The target, the cell envelope biogenesis protein OmpA from Pseudomonadota: MTNTGFTTCIPLARNGAAILLAAGMLLAPAAQADWYFGAKTGPMMIDVGGFDDPTNVGVLVGHEWGVVAGDIGVEAELTRTLDDGEFAGQDVKVDTQGLYAAFRTAGPVYLIGKAGVVRNEVEVGSSSGSDTGTALGAGVGFSIGIAQFELEYTRIDDDIDFLSLGLRF

The starting nanobody: QVQLVESGGGLVQAGGSLRLSCAASGSISRIVGMGWYRQAPGKQRELVATIANDGNTDYADSVKGRFTISRDNAKNTVYLQMNSLKPEDTAVYYCRHLLFDDNKLKFYWGQGTQVTVSS

In silico complex, binder last:
Amino acid sequence: MTNTGFTTCIPLARNGAAILLAAGMLLAPAAQADWYFGAKTGPMMIDVGGFDDPTNVGVLVGHEWGVVAGDIGVEAELTRTLDDGEFAGQDVKVDTQGLYAAFRTAGPVYLIGKAGVVRNEVEVGSSSGSDTGTALGAGVGFSIGIAQFELEYTRIDDDIDFLSLGLRF
Amino acid sequence: QVQLVESGGGLVQAGGSLRLSCAASGSISRIVGMGWYRQAPGKQRELVATIANDGNTDYADSVKGRFTISRDNAKNTVYLQMNSLKPEDTAVYYCRHLLFDDNKLKFYWGQGTQVTVSS
């Protein structure tokens, strides 16, 4: 009988960060009108055949200002591979850290444009490489209550396309 | 820059054998994997066989048991041994190397080599 009380800490440490992140996103409306938080998920598509693309999950935070045609802002994004891709039996992971200038048009349905710099790390099996490059993104979003649903397509460093579905608050 | 040169293609009778070679030259950093693809006239390019850096191989169902992929890491060369060839194997065969070049993941294709299997 080994009821020592540390068992919940270990699962909560790994899953607790995800739960706290989700709770933080749901409670983030206490953030100022100019700040927003979000999460996104989708495939990281590497631009040649023979890959099973990894699926990434990420979080973002940004600050935006109203302008005549919508909102302009700065957005930081981190993504990590949740479901590995595959090449020739080797696991493929893509982790990203990005900083974007973002523009969103006005209205309950809106267009999204982003440009920025992204540090990416690509792992294939035991080999890896990291680089920093430019990224361009475009998308559409729509608002339902306090939540904004966003579908985005981001080209990272000319080699990787990230198709993502996200929520922003 | 990396260049890939295929060799070993040609005309062979059904039931015969060919061995393709693909040598990589240039600024080769870290090879992650190598493979062979083929494209028959009027069809899309398809995977034939791959070999990963750890030696794992994978084959298309249509070539299992007949084709064998192998590599020589000292020469940065991948081979495709093709036995029991059928007319349906007629295609241009391309090699591809996946590697990290200057910390970026890159794919390099060869120019292709024609394999023709006559009945």
């Amino acid at each position: 009988m080994t009821n020592t009380g540390f068992t919940t800490c270990i699962p909560l440490a790994r899953n607790g960060a995800a739960i706290l992140l989700a709770a933080g996103m749901l409670l983030a409306p206490a953030a100022q009108a100019d700040w927003y938080f979000g999460a996104k998920t989708g495939p990281m598509m590497i631009d040649v055949g023979g890959f099973d693309d990894p699926t990434n999950v990420g979080v973002l935070v940004g600050h935006e200002w109203g302008v005549v045609a919508g909102d302009i802002g700065v957005e930081a994004e981190l993504t990590r591979t949740l479901d590995d891709g595959e090449f020739a039996g080797q696991d493929v992971k893509v982790d990203t850290q990005g900083l974007y200038a973002a523009f969103r048009t006005a209205g309950p349905v809106y267009l999204i444009g982003k440009a920025g710099v992204v540090r990416n790390e690509v792992e294939v099996g035991s080999s890896s490489g990291s680089d920093t490059g430019t990224a361009l993104g475009a998308g559409v979003g729509f608002s339902i209550g306090i939540a904004q649903f966003e579908l985005e397509y981001t080209r990272i460093d000319d080699d990787i396309d990230f198709l993502s579905l996200g929520l922003r608050f | 820059q990396v260049q890939l040169v295929e060799s070993g293609g040609g005309l062979v009778q059904a039931g015969g054998s060919l061995r393709l070679s693909c040598a990589a030259s240039g600024s080769i950093s870290r090879i992650v994997g190598m493979g062979w693809y083929r494209q028959a006239p009027g069809k899309q390019r398809e995977l034939v066989a791959t070999i990963a850096n750890d030696g794992n191989t994978d084959y298309a169902d249509s070539v299992k048991g007949r084709f064998t992929i192998s590599r020589d890491n000292a020469k940065n060369t991948v081979y495709l041994q093709m036995n029991s060839l059928k007319p349906e194997d007629t295609a241009v065969y391309y090699c591809r190397h996946l590697l990290f070049d200057d910390n970026k993941l890159k794919f390099y294709w060869g120019q292709g080599t024609q394999v023709t299997v006559s009945s």

The site spans several target strands and adjoining loops. The binder's CDR3 covers a hydrophobic patch formed by the target's Val48, Phe51, Phe87, Val122 and Val124, and reaches its acidic Asp131 and Asp157. CDR1 and CDR3 share the target stretch around Ser128, while CDR2 faces target Ala88 and Gln90.

All structures and effects on binding described here are computed, not measured. Each step modifies the baseline, the best design so far, and is compared with it.

The first step, V32A in CDR1, ranks worse. The binder's Val32 rests against target Val124, and alanine probably falls short of that hydrophobic partner. The variant cannot be placed reliably on the target, so this remains an inference. Valine stays.

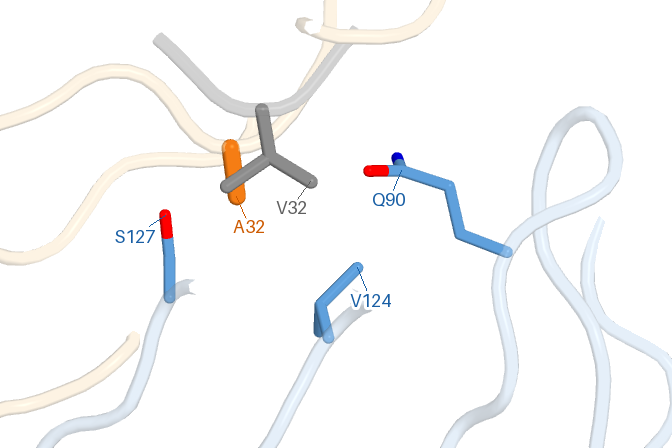
V32A beside target Gln90, Val124 and Ser127, with the old side chain gray, the new one orange and the target's residues blue. Each close-up shows one of several predicted models, with close polar atoms joined by dashes; some don't hold up in repeat predictions, and the text doesn't count them.

F107Y, in CDR3, leaves predicted affinity about the same. Phenylalanine touches target Val48 and Phe51, whereas tyrosine keeps only Val48. Elsewhere, binder Leu98 gains contact with that valine, and binder Asn53 loses its backbone hydrogen bond to target Gln90. These changes may offset one another, and the substitution is not kept.

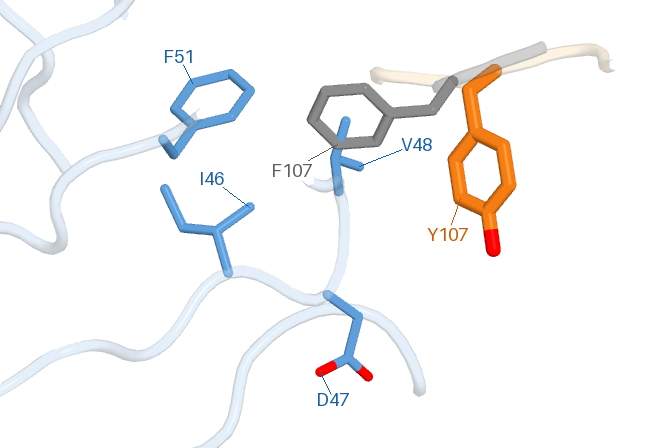
F107Y with target Ile46, Asp47, Val48 and Phe51.

With K104N in CDR3, predicted affinity falls. Lysine forms salt bridges with target Asp131 and Asp157, which the shorter, neutral asparagine cannot do. No dependable model of the new complex emerges, but the loss of charge and reach is a reasonable explanation.

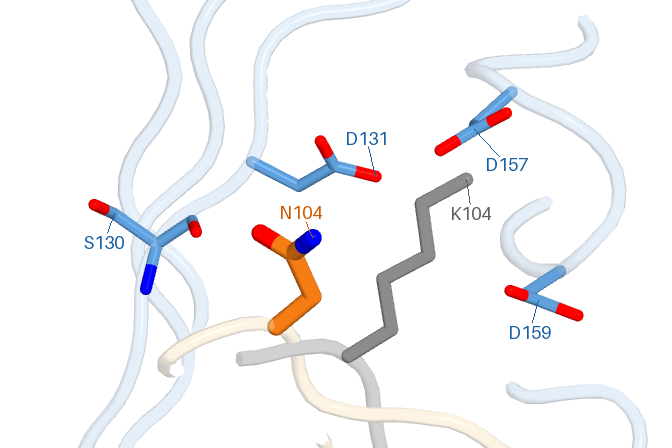
K104N near target Ser130, Asp131, Asp157 and Asp159.

K104Y also ranks lower, again without a trustworthy binding geometry. Tyrosine offers size and a hydroxyl group but no positive charge, which suggests that bulk cannot replace an ion pair beside the target's aspartates. The baseline keeps Lys104.

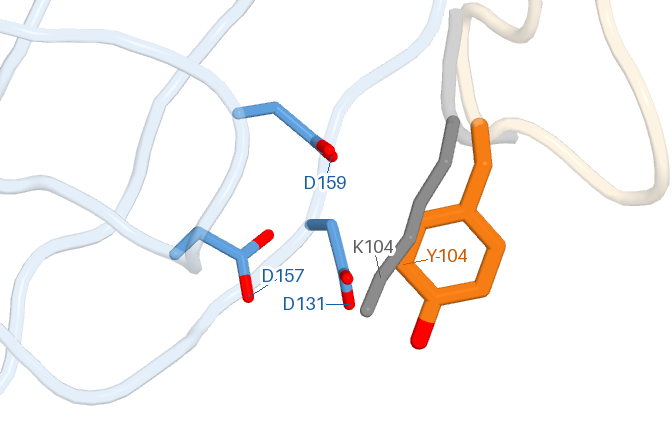
K104Y laid onto the earlier design's pose, with target Asp131, Asp157 and Asp159.

The predicted effect of F100W, in CDR3, is neutral. Phenylalanine lies across target Val122, Ser127, Ser128 and Gly129, where small residues leave room for a flat ring. Tryptophan covers the same surface and adds a hydrogen bond to Ser127. Binder Val32 also reaches target Phe87, but binder Asn53 loses its bond to target Gln90. A new hydrogen bond need not be a net gain, and Phe100 stays.

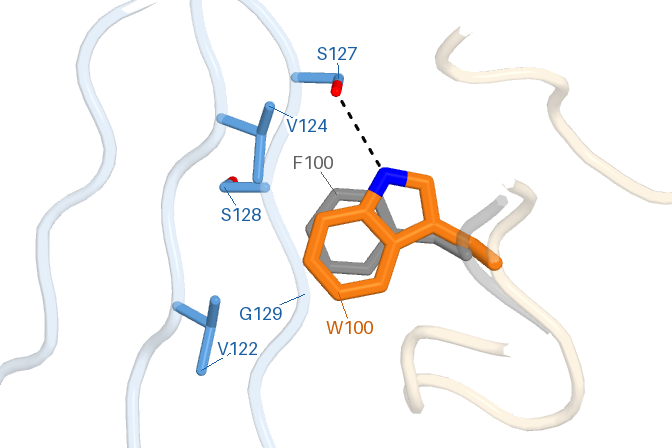
F100W against target Val122, Val124 and Ser127 to Gly129.

A52F, in CDR2, ranks better and becomes the baseline. Alanine touches target Ala88 and Gln90; phenylalanine keeps both and extends to target Phe87, plausibly burying more hydrophobic surface. The pose shifts too, bringing binder Val32, Arg96 and Asn103 against target Ser127, Phe87 and Ser130, respectively. The gain comes even though binder Lys104 lets go of target Asp131 and binder Asn53 loses its bond to Gln90.

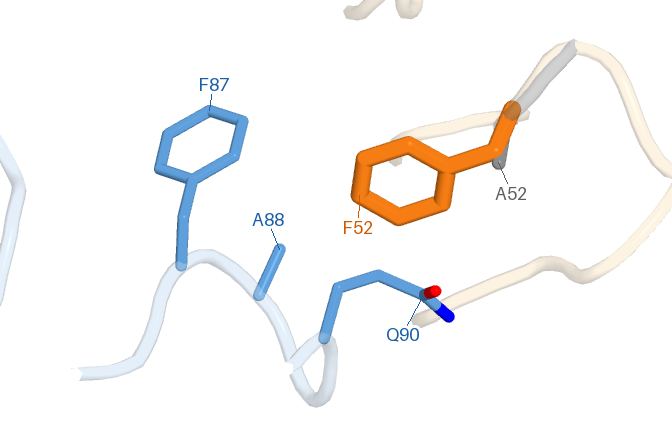
A52F with target Phe87, Ala88 and Gln90, the old binder laid onto the new pose.

Predicted affinity falls sharply with F100I. The ring spanning target Val122 and Ser127 to Gly129 gives way to a branched side chain that probably cannot lie as flat along the strand. The variant's placement is too uncertain to describe its contacts, and it is discarded.

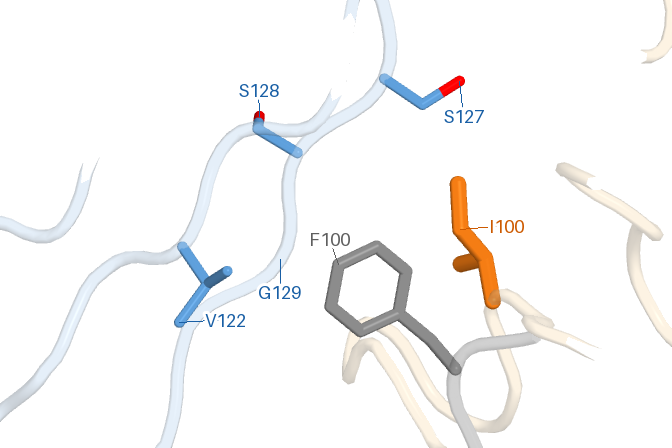
F100I beside target Val122, Ser127, Ser128 and Gly129.

F107D ranks far higher and is carried forward. In the baseline, binder Phe107 touches target Val48, Gly49, Phe51 and Phe87, while aspartate retains only Val48. However, binder Arg96 recovers a hydrogen bond to the Gly49 backbone that it had in the starting design. Perhaps removing the ring makes room for the arginine, or the negative charge helps orient it. The contacts alone do not account for so large a gain.

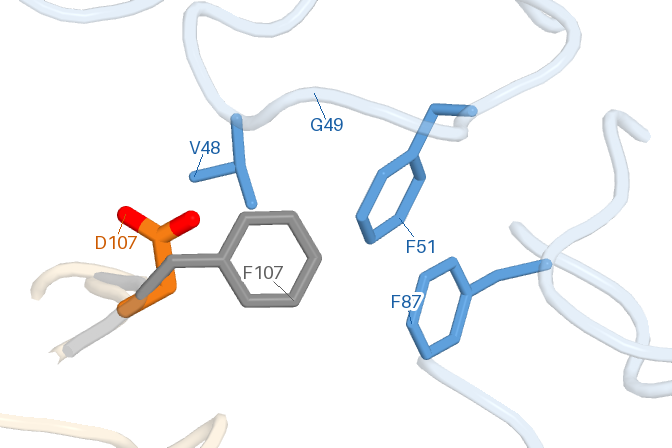
F107D with target Val48, Gly49, Phe51 and Phe87.

For M34R/L98I/D107H, the predicted effect is strongly negative. Position 34, in CDR1, has no consistent target contact before or after. In CDR3, isoleucine keeps leucine's contacts with target Phe51 and Phe87 and adds Val48, which histidine touches just as aspartate does. Binder Arg96 loses contact with Phe87. Arginine at the normally buried position 34 could disturb the nanobody's core, or losing Asp107 could be costly, but this step cannot separate the causes. None of the substitutions is kept.

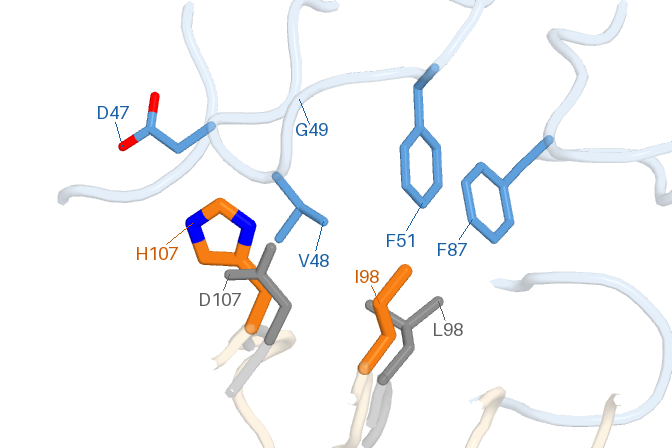
L98I and D107H near target Val48, Gly49, Phe51 and Phe87.

F52W ranks worse. Tryptophan meets the same target residues as phenylalanine: Phe87, Ala88 and Gln90. Binder Leu105 gains target Val124, but binder Asp58 loses Ala88, so the larger ring may crowd its CDR2 neighbours. Phe52 remains.

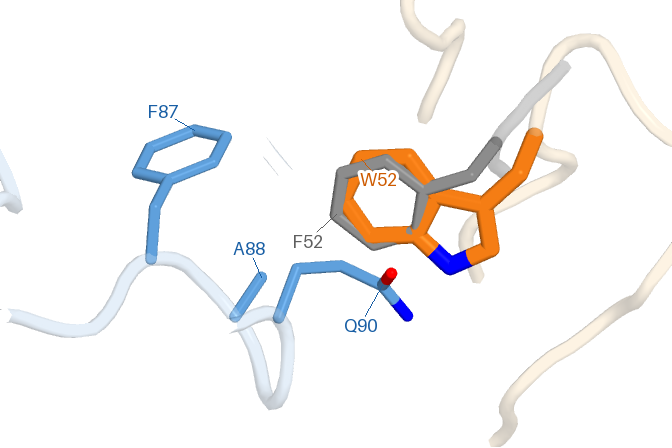
F52W against target Phe87, Ala88 and Gln90.

R30Y, in CDR1, ranks about level with the baseline and is not adopted. Arginine's hydrogen bond to the backbone of target Ser128 is exchanged for tyrosine's contact with target Ser127, apparently an even trade.

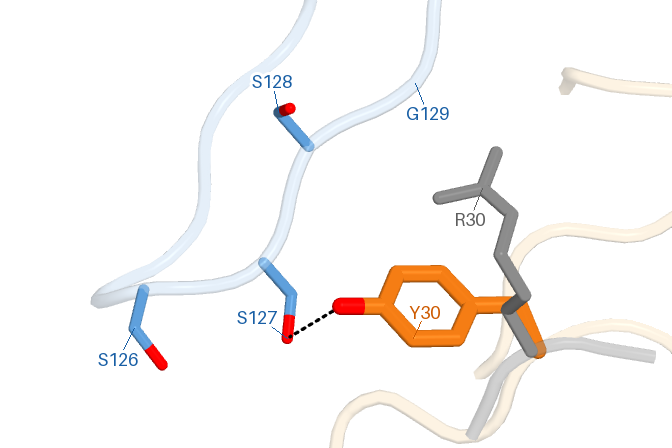
R30Y alongside target Ser126 to Gly129.

L105P, in CDR3, ranks far lower. Leucine sits against target Val48 and Phe51, whereas proline touches Val48 and Val122, and binder Asn103 loses contact with target Asp131. Besides giving up Phe51, proline restricts the backbone and removes an amide hydrogen, so it may distort the loop. Leucine is retained.

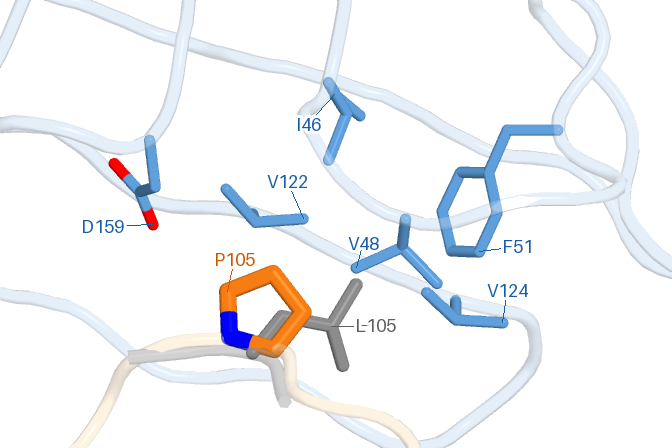
L105P among target residues including Val48, Phe51, Val122 and Val124.

With F100L, predicted affinity falls. Leucine holds on to target Ser128 and Gly129 but loses Val122 and Ser127. Binder Leu105 moves from target Val48 to Val122 and Val124, and binder Asp54 gains a hydrogen bond to target Ser126, evidently without making up the difference. Phe100 stays. With tryptophan tolerated and both aliphatic replacements penalized, this position appears to need an aromatic face.

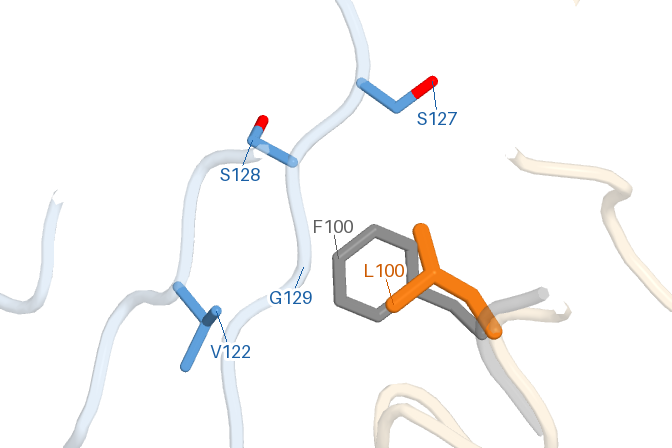
F100L with target Val122 and Ser127 to Gly129.

N56V/D58Y/L98I raises predicted affinity and becomes the baseline. In CDR2, position 56 only grazes target Gln90 as either residue, and Tyr58 meets target Ala88 as aspartate does. In CDR3, Ile98 keeps leucine's partners, target Phe51 and Phe87. Binder Asp54 gains a hydrogen bond to target Ser126, while binder Arg96 leaves Phe87. Such similar contacts single out no substitution. L98I also belongs to the earlier, far worse combination, a reminder that a group's result says little about each member.

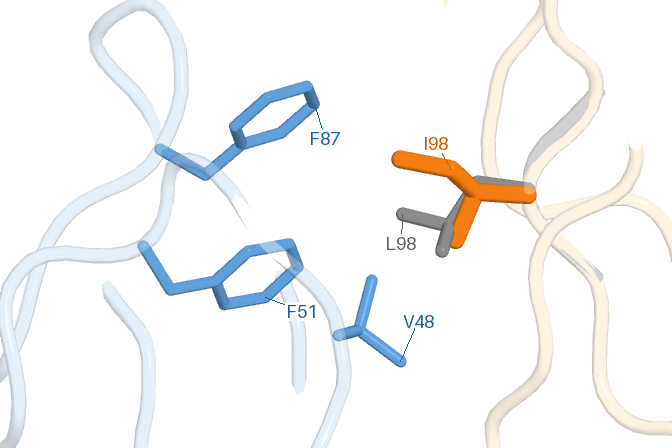
L98I beside target Val48, Phe51 and Phe87.

The reversion Y58D ranks lower, so Tyr58 stays. Both side chains touch target Ala88, but an aromatic ring probably suits that nonpolar methyl group better than a carboxylate, which is costly to strip of water. This step isolates a contribution from the tyrosine, while those of binder Val56 and Ile98 remain unresolved.

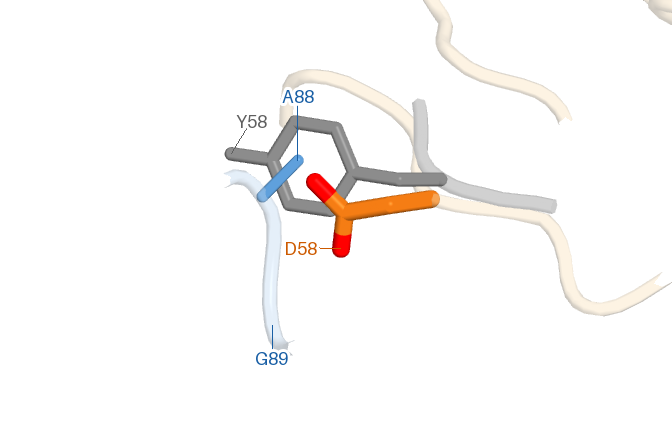
Y58D next to target Ala88 and Gly89.

R30N has essentially no predicted effect. The hydrogen bond to the backbone of target Ser128 disappears, and asparagine makes no lasting contact in its place. Arg30 stays in the baseline, although both replacements suggest that its bond adds little.

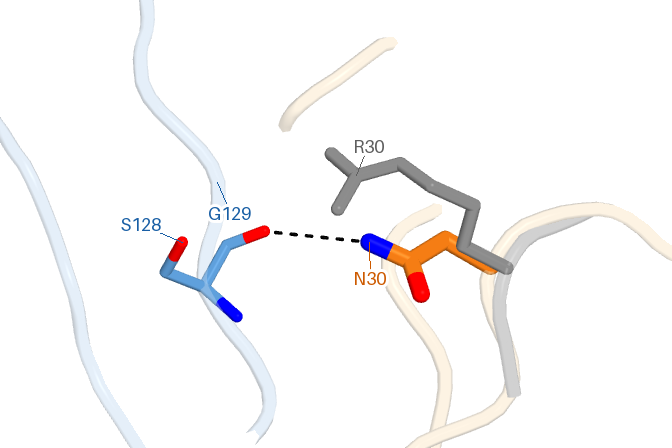
R30N near target Ser128 and Gly129.

D54Y, in CDR2, ranks about the same. Aspartate hydrogen-bonds to target Ser126. Tyrosine bonds to that residue's backbone and to target Gln90, and lies against both as well as target Gly125. The wider contact brings no clear advantage, perhaps because water already serves these polar groups well, and Asp54 is retained.

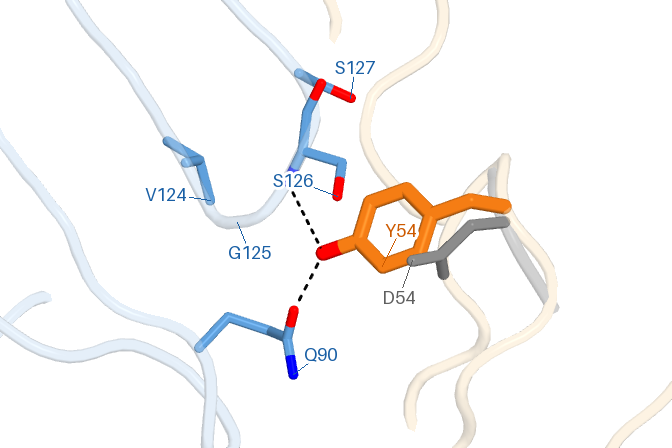
D54Y with target Gln90 and Val124 to Ser127.

The predicted effect of V32I/N103G/K104S is negative, and the baseline stands. Isoleucine preserves valine's contacts with target Val124 and Ser127. Binder Asn103 rests against target Asp131, whereas glycine only skims target Gly129 to Asp131 and may loosen CDR3. Serine hydrogen-bonds to target Asp131 and Asp159, replacing lysine's salt bridge and backbone hydrogen bond with target Asp157. A cost from losing the charge would fit the other Lys104 substitutions, but it is not isolated here.

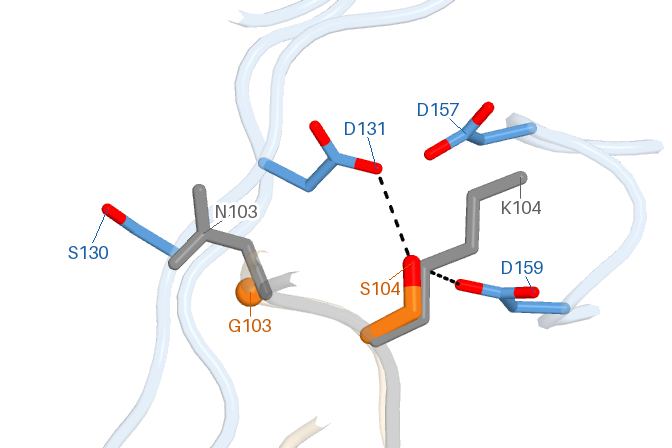
K104S and N103G with target Ser130, Asp131, Asp157 and Asp159, the old binder laid onto the new pose.

The best design overall carries A52F/N56V/D58Y/L98I/F107D. It ranks far better than the starting nanobody, and its interface is predicted with confidence.

Its sequence: QVQLVESGGGLVQAGGSLRLSCAASGSISRIVGMGWYRQAPGKQRELVATIFNDGVTYYADSVKGRFTISRDNAKNTVYLQMNSLKPEDTAVYYCRHILFDDNKLKDYWGQGTQVTVSS

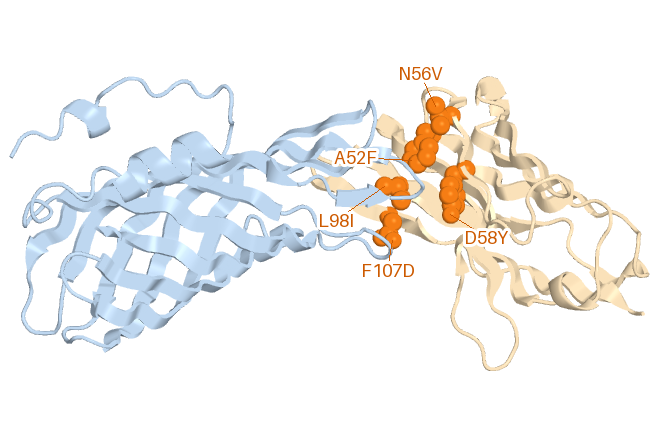
The whole final complex, with the target pale blue, the binder pale orange and the side chains that differ from the start as orange spheres.

Against this target, the predictions favor a hydrophobic centre with well-fitted aromatic rings around it. Binder Ile98 and Leu105 together cover target Val48, Phe51 and Phe87, with binder Val32 against target Val124. Binder position 100 calls for phenylalanine or tryptophan over target Val122 and Ser127 to Gly129. Around target Ala88, the binder fares better with phenylalanine than alanine or tryptophan at 52, and with tyrosine than aspartate at 58.

Among the binder's polar residues, the predictions favor lysine at 104, paired with target Asp157, and aspartate at 107, where it may support the bond from binder Arg96 to target Gly49. Binder positions 30 and 54 tolerate the replacements tried, without benefit. The changes predicted to weaken binding, and so to avoid, are an aliphatic residue at 100, proline at 105, a neutral residue at 104 and shortening Val32 to alanine.